The target was the cupin type-1 domain of Arabidopsis thaliana germin-like protein subfamily 3 member 3: TGLGTAGNTSNIIKAAVTPAFAPAYAGINGLGVSLARLDLAGGGVIPLHTHPGASEVLVVIQGTICAGFISSANKVYLKTLNRGDSMVFPQGLLHFQLNSGKGPALAFVAFGSSSPGLQILPFALFANDLPSELVEATTFLSDAEVK

The starting design was a helical minibinder of 94 residues: SEELLERAAEEFLRKVEEYKREFTPENALEEARKLWNDAQEIGRRAKEEGLSKDDRIYLLLFILKQMLKASPAMQRFLQENQEELNDRIREFLN

Folding the sequences together gives this model.
Amino acid sequence: TGLGTAGNTSNIIKAAVTPAFAPAYAGINGLGVSLARLDLAGGGVIPLHTHPGASEVLVVIQGTICAGFISSANKVYLKTLNRGDSMVFPQGLLHFQLNSGKGPALAFVAFGSSSPGLQILPFALFANDLPSELVEATTFLSDAEVK
Amino acid sequence: SEELLERAAEEFLRKVEEYKREFTPENALEEARKLWNDAQEIGRRAKEEGLSKDDRIYLLLFILKQMLKASPAMQRFLQENQEELNDRIREFLN
Repeated sequence: TGLGTAGNTSNIIKAAVTPAFAPAYAGINGLGVSLARLDLAGGGVIPLHTHPGASEVLVVIQGTICAGFISSANKVYLKTLNRGDSMVFPQGLLHFQLNSGKGPALAFVAFGSSSPGLQILPFALFANDLPSELVEATTFLSDAEVK
Repeated sequence: SEELLERAAEEFLRKVEEYKREFTPENALEEARKLWNDAQEIGRRAKEEGLSKDDRIYLLLFILKQMLKASPAMQRFLQENQEELNDRIREFLN
């Protein structure tokens, strides 16, 4: 029934996002489906991303996480979250989580919909077939920055 | 501790259904506060009855998920009251 198994953070972002549910709770409406466990090693990061289909709340269980979101008015909401702290990320807005410390951090997130969706900004801009000249034309990035 | 979790979660679902039946555009934030108060009482009782630390995390996530799902007004309530939310979560998890 536990909180899931720790994710493998031996990767380039030093973080893992894994489903968090217990089979015993599967019959309770919505309990296990829209939950995720976040494991961040020191320096680990969940890059800027959005969930087009849901709002999200994050609760820190261990360690310290720097988290934030950017509003539709381009205002930055940034906070250092310690054990027991939470933060709501409004639906559709760009947000991130970073473990700026040296020890592991653990958090859980809940989504307000069973279909939150996901778009990770660096992958959307650079890890696809979009030609670099179109990235330049549609952003303010230079040739050197786009490569 | 699993039985305590299930009872608390089911009780909260009933409170969410009451919230959905009773809120209007005019009273939505007032009703959001009432639902939040219900959540706190349900959590307090479950903790007092011996809900394990791991099951407290599950109950918390369940409650927050249901609140996020309940209405845009509830989402706004949680955003506008994040400091209070953090204080209560810290108490509940300790």

The site was a largely hydrophobic stretch of target strands, including Leu35, Val57, Val59, Ile61 and Phe108. Binder helix 3 lay across it and reached the target loops carrying Leu3, Tyr25 and Ile28. Helix 1 also touched target Tyr25, while helix 4 followed a more polar segment from target Arg83 to Val88. All structures and binding outcomes described here were predicted by a model rather than measured. Each candidate was made from the template, meaning the best design so far, and compared with it.

Ile57→Val, in binder helix 3, left predicted binding about the same. The shorter side chain still met target Leu3 and Ile61 but no longer reached Phe108, so that contact appeared dispensable. The template kept isoleucine.

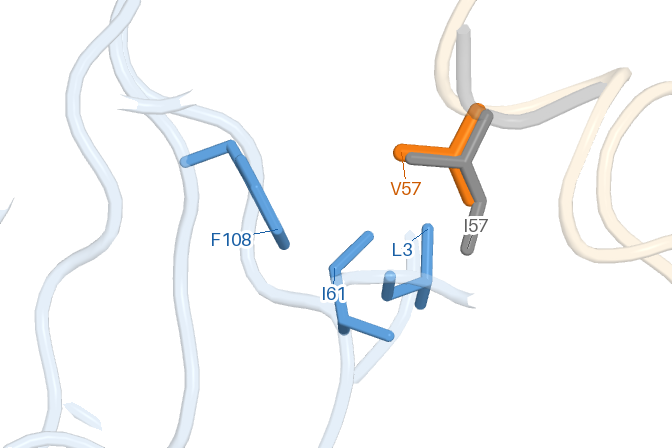
Ile57→Val, with the old side chain in gray, the new one in orange, and target Leu3, Ile61 and Phe108 in blue. Each close-up shows one of several predicted models, with close polar atoms joined by dashes; only those that persist from model to model count as bonds in the text.

Tyr58→Phe, one position along, also made no real difference to predicted binding and was not kept. Removing the hydroxyl cost the hydrogen bonds to the backbone of target Gly2 and Leu3, but the ring still lay against Leu3 and Tyr25 and also met Gly2 and Ala22. The ring probably mattered more than its hydroxyl.

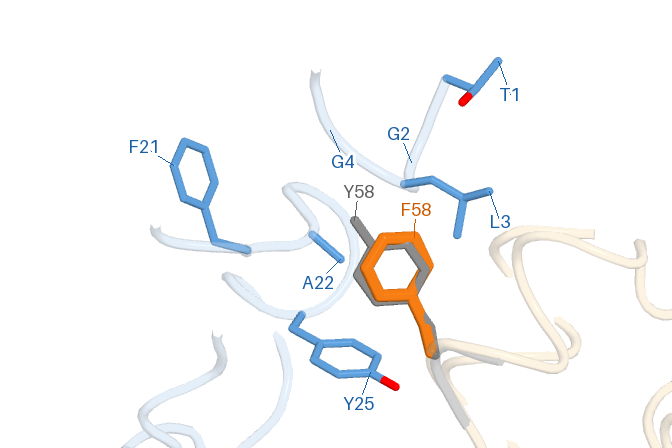
Tyr58→Phe among target Gly2, Leu3, Ala22 and Tyr25.

With Leu61→Thr/Lys65→Asn/Lys69→Ala, all in helix 3, predicted binding was weaker. Thr61 held on to target Phe108 but lost Leu35. Asn65 kept a hydrogen bond to target Ser34 and added one to Tyr25, and Ala69 still touched target Gly112. A small polar threonine may have suited the hydrophobic strands poorly, though its effect was not isolated.

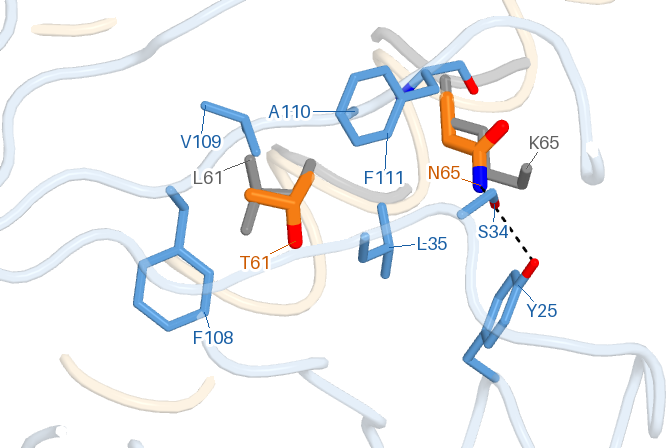
Leu61→Thr and Lys65→Asn with target Tyr25, Ser34, Leu35 and Phe108.

Glu2→Ile/Asp54→Tyr/Leu68→Thr made predicted binding far weaker. The binder could no longer be placed reliably, so there were no new contacts to read. In the template, Glu2 had touched target Tyr25, Asp54 had grazed target Leu3, and Leu68 of helix 3 had nestled among target Ser55, Glu56, Val57 and Gly112. Losing that leucine was a plausible cause, but any of the mutations could have contributed.

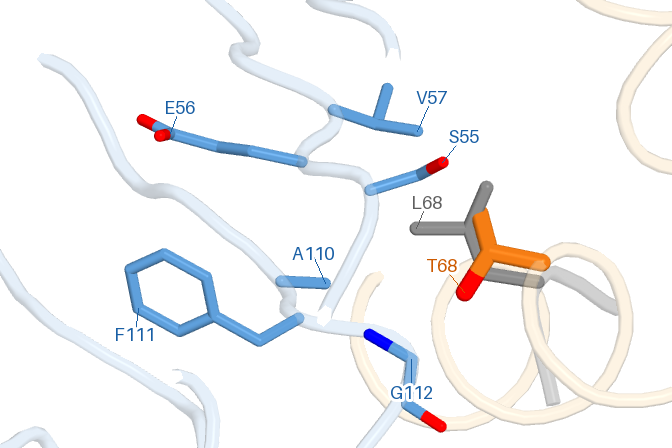
Leu68→Thr beside target Ser55, Glu56, Val57 and Gly112.

Gln66→Tyr gave slightly stronger predicted binding, and this candidate became the template. The glutamine, on helix 3, had hydrogen-bonded to the backbone of target Asn29, whereas the tyrosine found no consistent partner. The contacts did not explain the small gain.

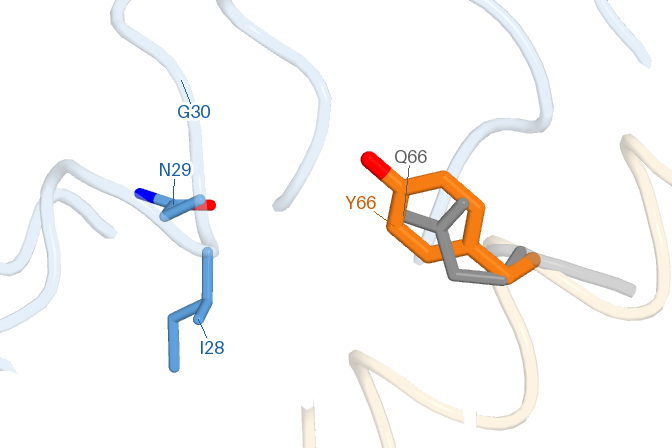
Gln66→Tyr near target Ile28, Asn29 and Gly30.

Predicted binding was essentially unchanged by Tyr66→Glu. Neither side chain engaged the target steadily, which may be why an aromatic ring and an acid fared alike. Tyr66 stayed.

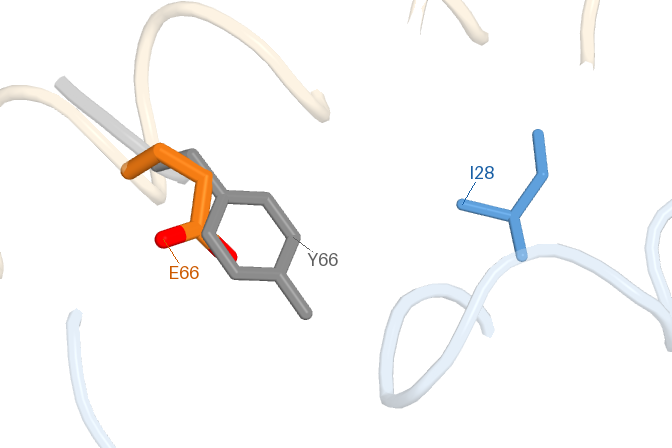
Tyr66→Glu with target Ile28.

Lys53→Tyr/Tyr58→Ile/Gln82→Ile weakened predicted binding. Tyr53 replaced a like-charge approach to target Arg83 with a hydrogen bond, and Ile82 in helix 4 settled against target Ser86 and Met87, which the glutamine had only brushed. Ile58, however, gave up target Ala22, Tyr25 and Leu35, keeping Leu3 and picking up Gly2 and Phe21. Loss of the aromatic ring may have outweighed the rest, although this candidate could not separate the effects.

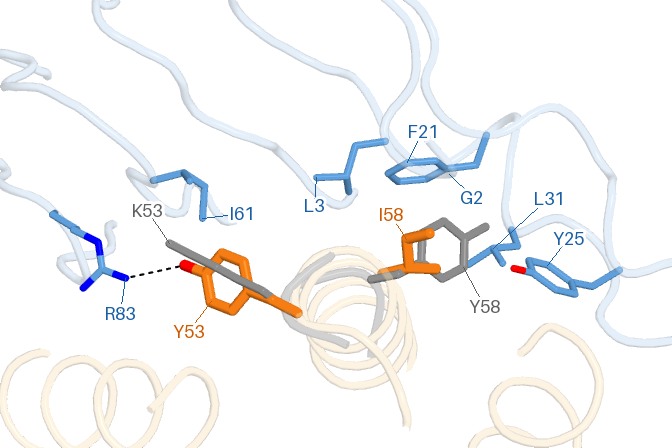
Lys53→Tyr and Tyr58→Ile with target Leu3, Phe21, Tyr25 and Arg83.

After Leu61→Ile, predicted binding held level, and the template stayed as it was. The isomer preserved the contacts with target Leu35 and Phe108 and added Val59, suggesting that this patch accepted either shape of a medium-sized aliphatic side chain.

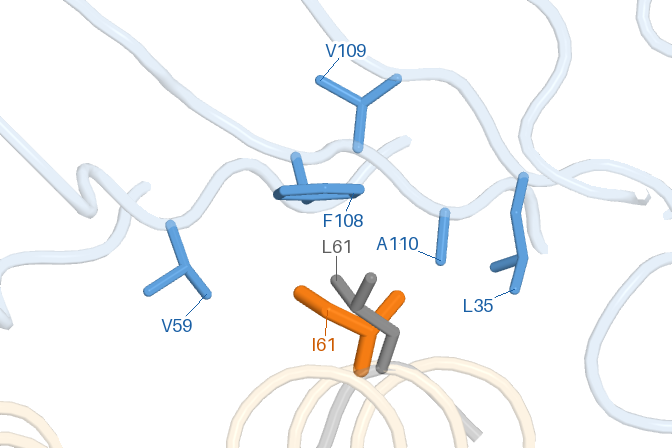
Leu61→Ile against target Leu35, Val59 and Phe108.

Arg90→Gln, in helix 4, strengthened predicted binding and was carried forward. The salt bridge to target Asp85 disappeared, but glutamine kept the hydrogen bond to the backbone of target Arg83 and rested against Arg83 and Gly84. Binder Asn86 also gained hydrogen bonds to the backbone of those two residues. A shorter, neutral amide may have fitted better beside the target's own positively charged arginine.

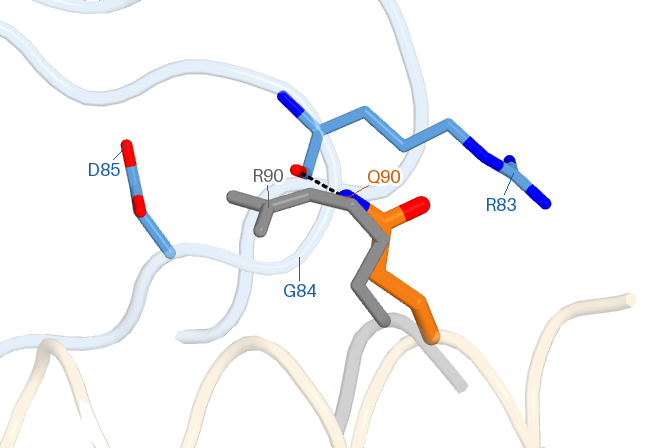
Arg90→Gln beside target Arg83, Gly84 and Asp85.

For Ile57→Gln/Tyr66→Val/Leu68→Val, predicted binding was far weaker, and no dependable arrangement of the complex emerged. In the template, Ile57 had covered target Leu3 and Phe108, Tyr66 had skimmed target Val33, and Leu68 had occupied its niche by target Val57 and Gly112. Making position 57 polar and shortening position 68 could each have undermined the hydrophobic face of helix 3.

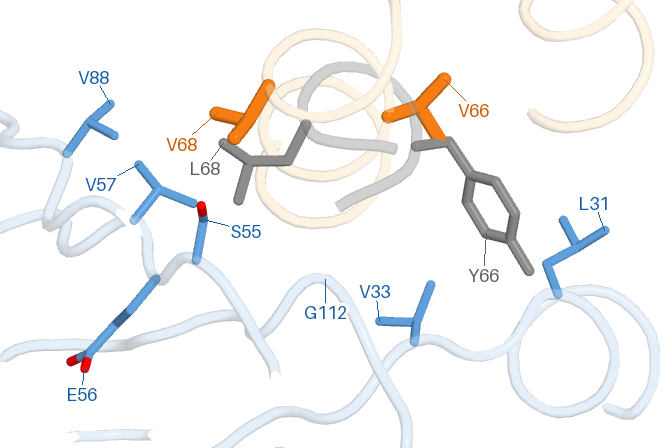
Tyr66→Val and Leu68→Val with target Val33, Ser55, Val57 and Gly112.

Lys65→Thr led to weaker predicted binding. In this template the lysine hydrogen-bonded to the backbone of target Gly32 and leaned on Val33. Threonine kept Val33 and added target Ala110 and Phe111, but lost the hydrogen bond. The long reach of lysine may have been what counted, which would also fit the earlier candidate containing Asn65.

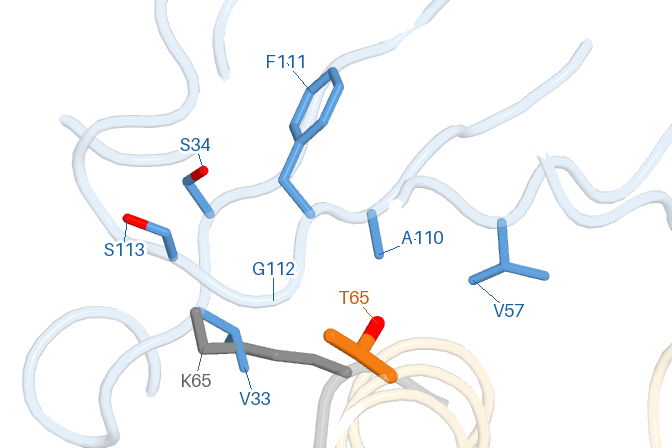
Lys65→Thr among target Val33, Ser34, Ala110 and Phe111.

Ile89→Leu, in helix 4, also came out weaker in predicted binding. Both isomers touched target Gly84, so the local contact offered no explanation. Farther away, contacts shifted along helix 3, with binder Tyr58 losing target Leu3 and binder Phe62 losing target Ile28. The altered branching may have changed how the whole binder sat.

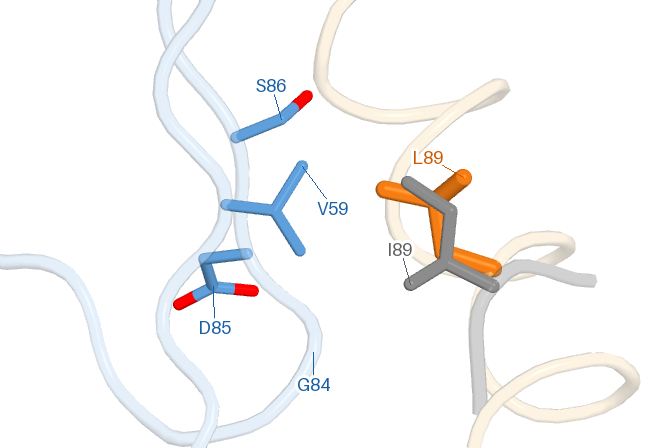
Ile89→Leu near target Val59, Gly84, Asp85 and Ser86.

Predicted binding weakened with Leu61→Phe. The ring retained target Leu35 and Phe108 and extended to Val59, Val109 and Ala110, while neighbouring binder Ile57 lost target Phe108. Since isoleucine had been tolerated here, the extra bulk probably kept helix 3 from seating as well, despite touching more of the target.

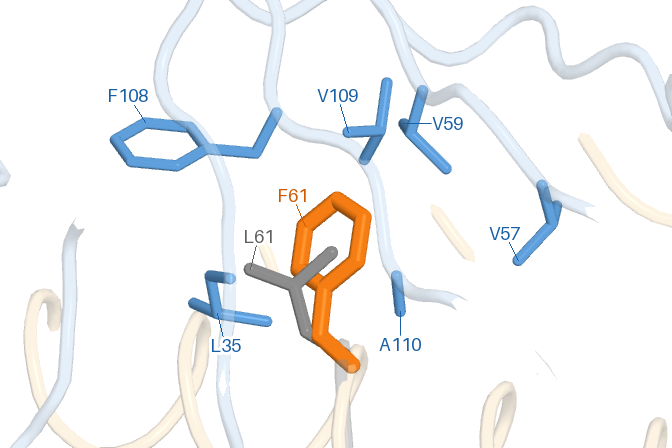
Leu61→Phe against target Leu35, Val59, Phe108, Val109 and Ala110.

Leu85→Phe, in helix 4, likewise gave weaker predicted binding. Either side chain made only glancing contact with target Ser86, but binder Ile57 lost target Phe108 and binder Tyr58 lost target Leu35. The cost was probably indirect, perhaps arising from the binder's own packing.

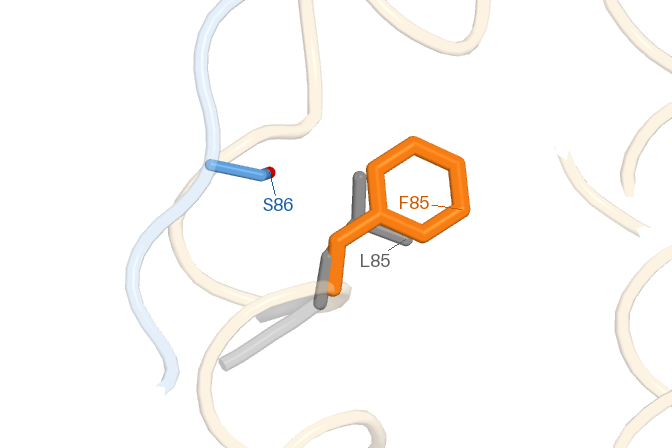
Leu85→Phe with target Ser86.

Leu68→Ser left predicted binding far weaker. Where leucine had fitted against target Ser55, Glu56, Val57 and Gly112, the small polar serine yielded no trustworthy model of the complex. This single mutation isolated the position. Together with the threonine and valine candidates, it suggested that the niche needed a hydrophobic side chain with leucine's reach.

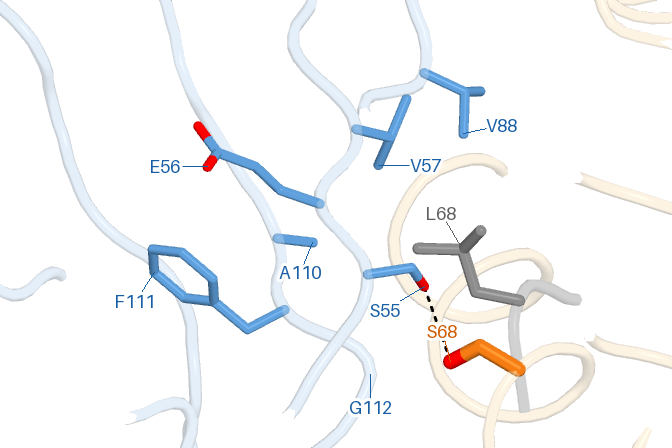
Leu68→Ser among target Ser55, Glu56, Val57 and Gly112.

Leu29→Glu/Lys69→Asp/Gln75→Pro produced stronger predicted binding and became the template. Binder position 29, in helix 2, had no persistent target contact before or after, and Asp69 touched target Gly112 as the lysine had. Pro75, in helix 4, lay against target Ser55, giving up glutamine's hydrogen bond to it and the contact with Val88. Elsewhere, binder Ile57 and Leu60 regained target Ile61 and Val59, respectively, and binder Tyr66 hydrogen-bonded to the backbone of target Asn29. Helix 3 may have seated better, but no single mutation could be credited.

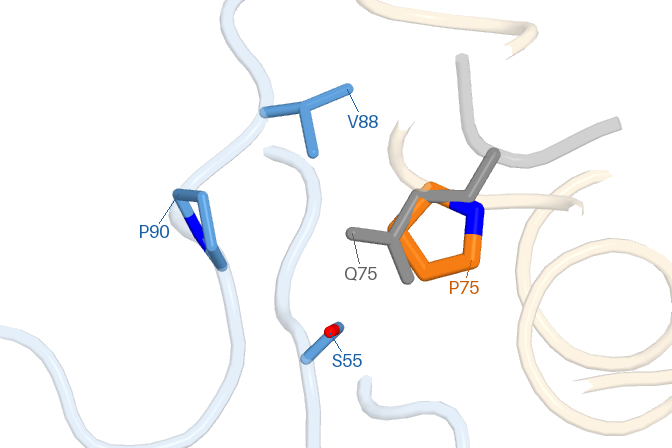
Gln75→Pro near target Ser55, Val88 and Pro90.

That candidate was the best overall, carrying Leu29→Glu/Gln66→Tyr/Lys69→Asp/Gln75→Pro/Arg90→Gln. Its predicted binding was far stronger than that of the starting design, and its interface was modelled with moderate confidence.

Its sequence was: SEELLERAAEEFLRKVEEYKREFTPENAEEEARKLWNDAQEIGRRAKEEGLSKDDRIYLLLFILKYMLDASPAMPRFLQENQEELNDRIQEFLN

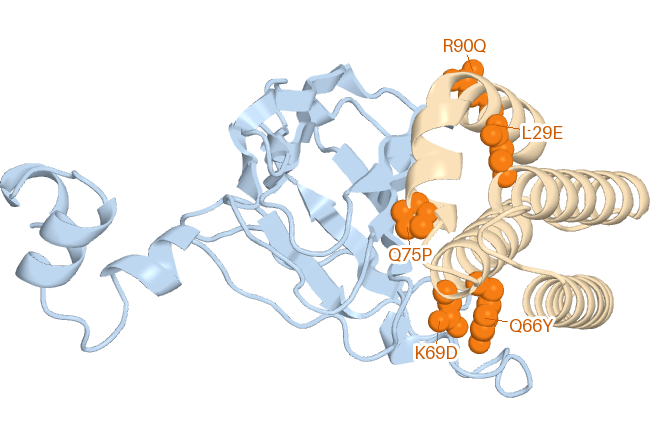
The final complex, with the target in pale blue, the binder in pale orange, and side chains that differ from the start as orange spheres.

Against this target, the predictions favored a hydrophobic face on binder helix 3, fitted closely to the strands. The clearest requirement was binder Leu68, beside target Val57 and Gly112. Position 61 accepted leucine or isoleucine over target Leu35 and Phe108, position 57 accepted isoleucine or valine, and position 58 did equally well with tyrosine or phenylalanine against target Leu3 and Tyr25. Lysine was preferred at 65. Binder Leu60, Phe62 and Leu64 completed this face but were never varied.

Around that core, the predictions favored isoleucine at binder position 89 and a neutral glutamine at 90, near target Gly84, along with Glu29, Asp69 and Pro75 as a set and, slightly, tyrosine over glutamine at 66. They argued against a smaller or polar residue at 68, threonine at 65, leucine at 89, and phenylalanine at 61 or 85. Side-chain size and shape appeared to matter more for predicted binding than simply touching more of the target.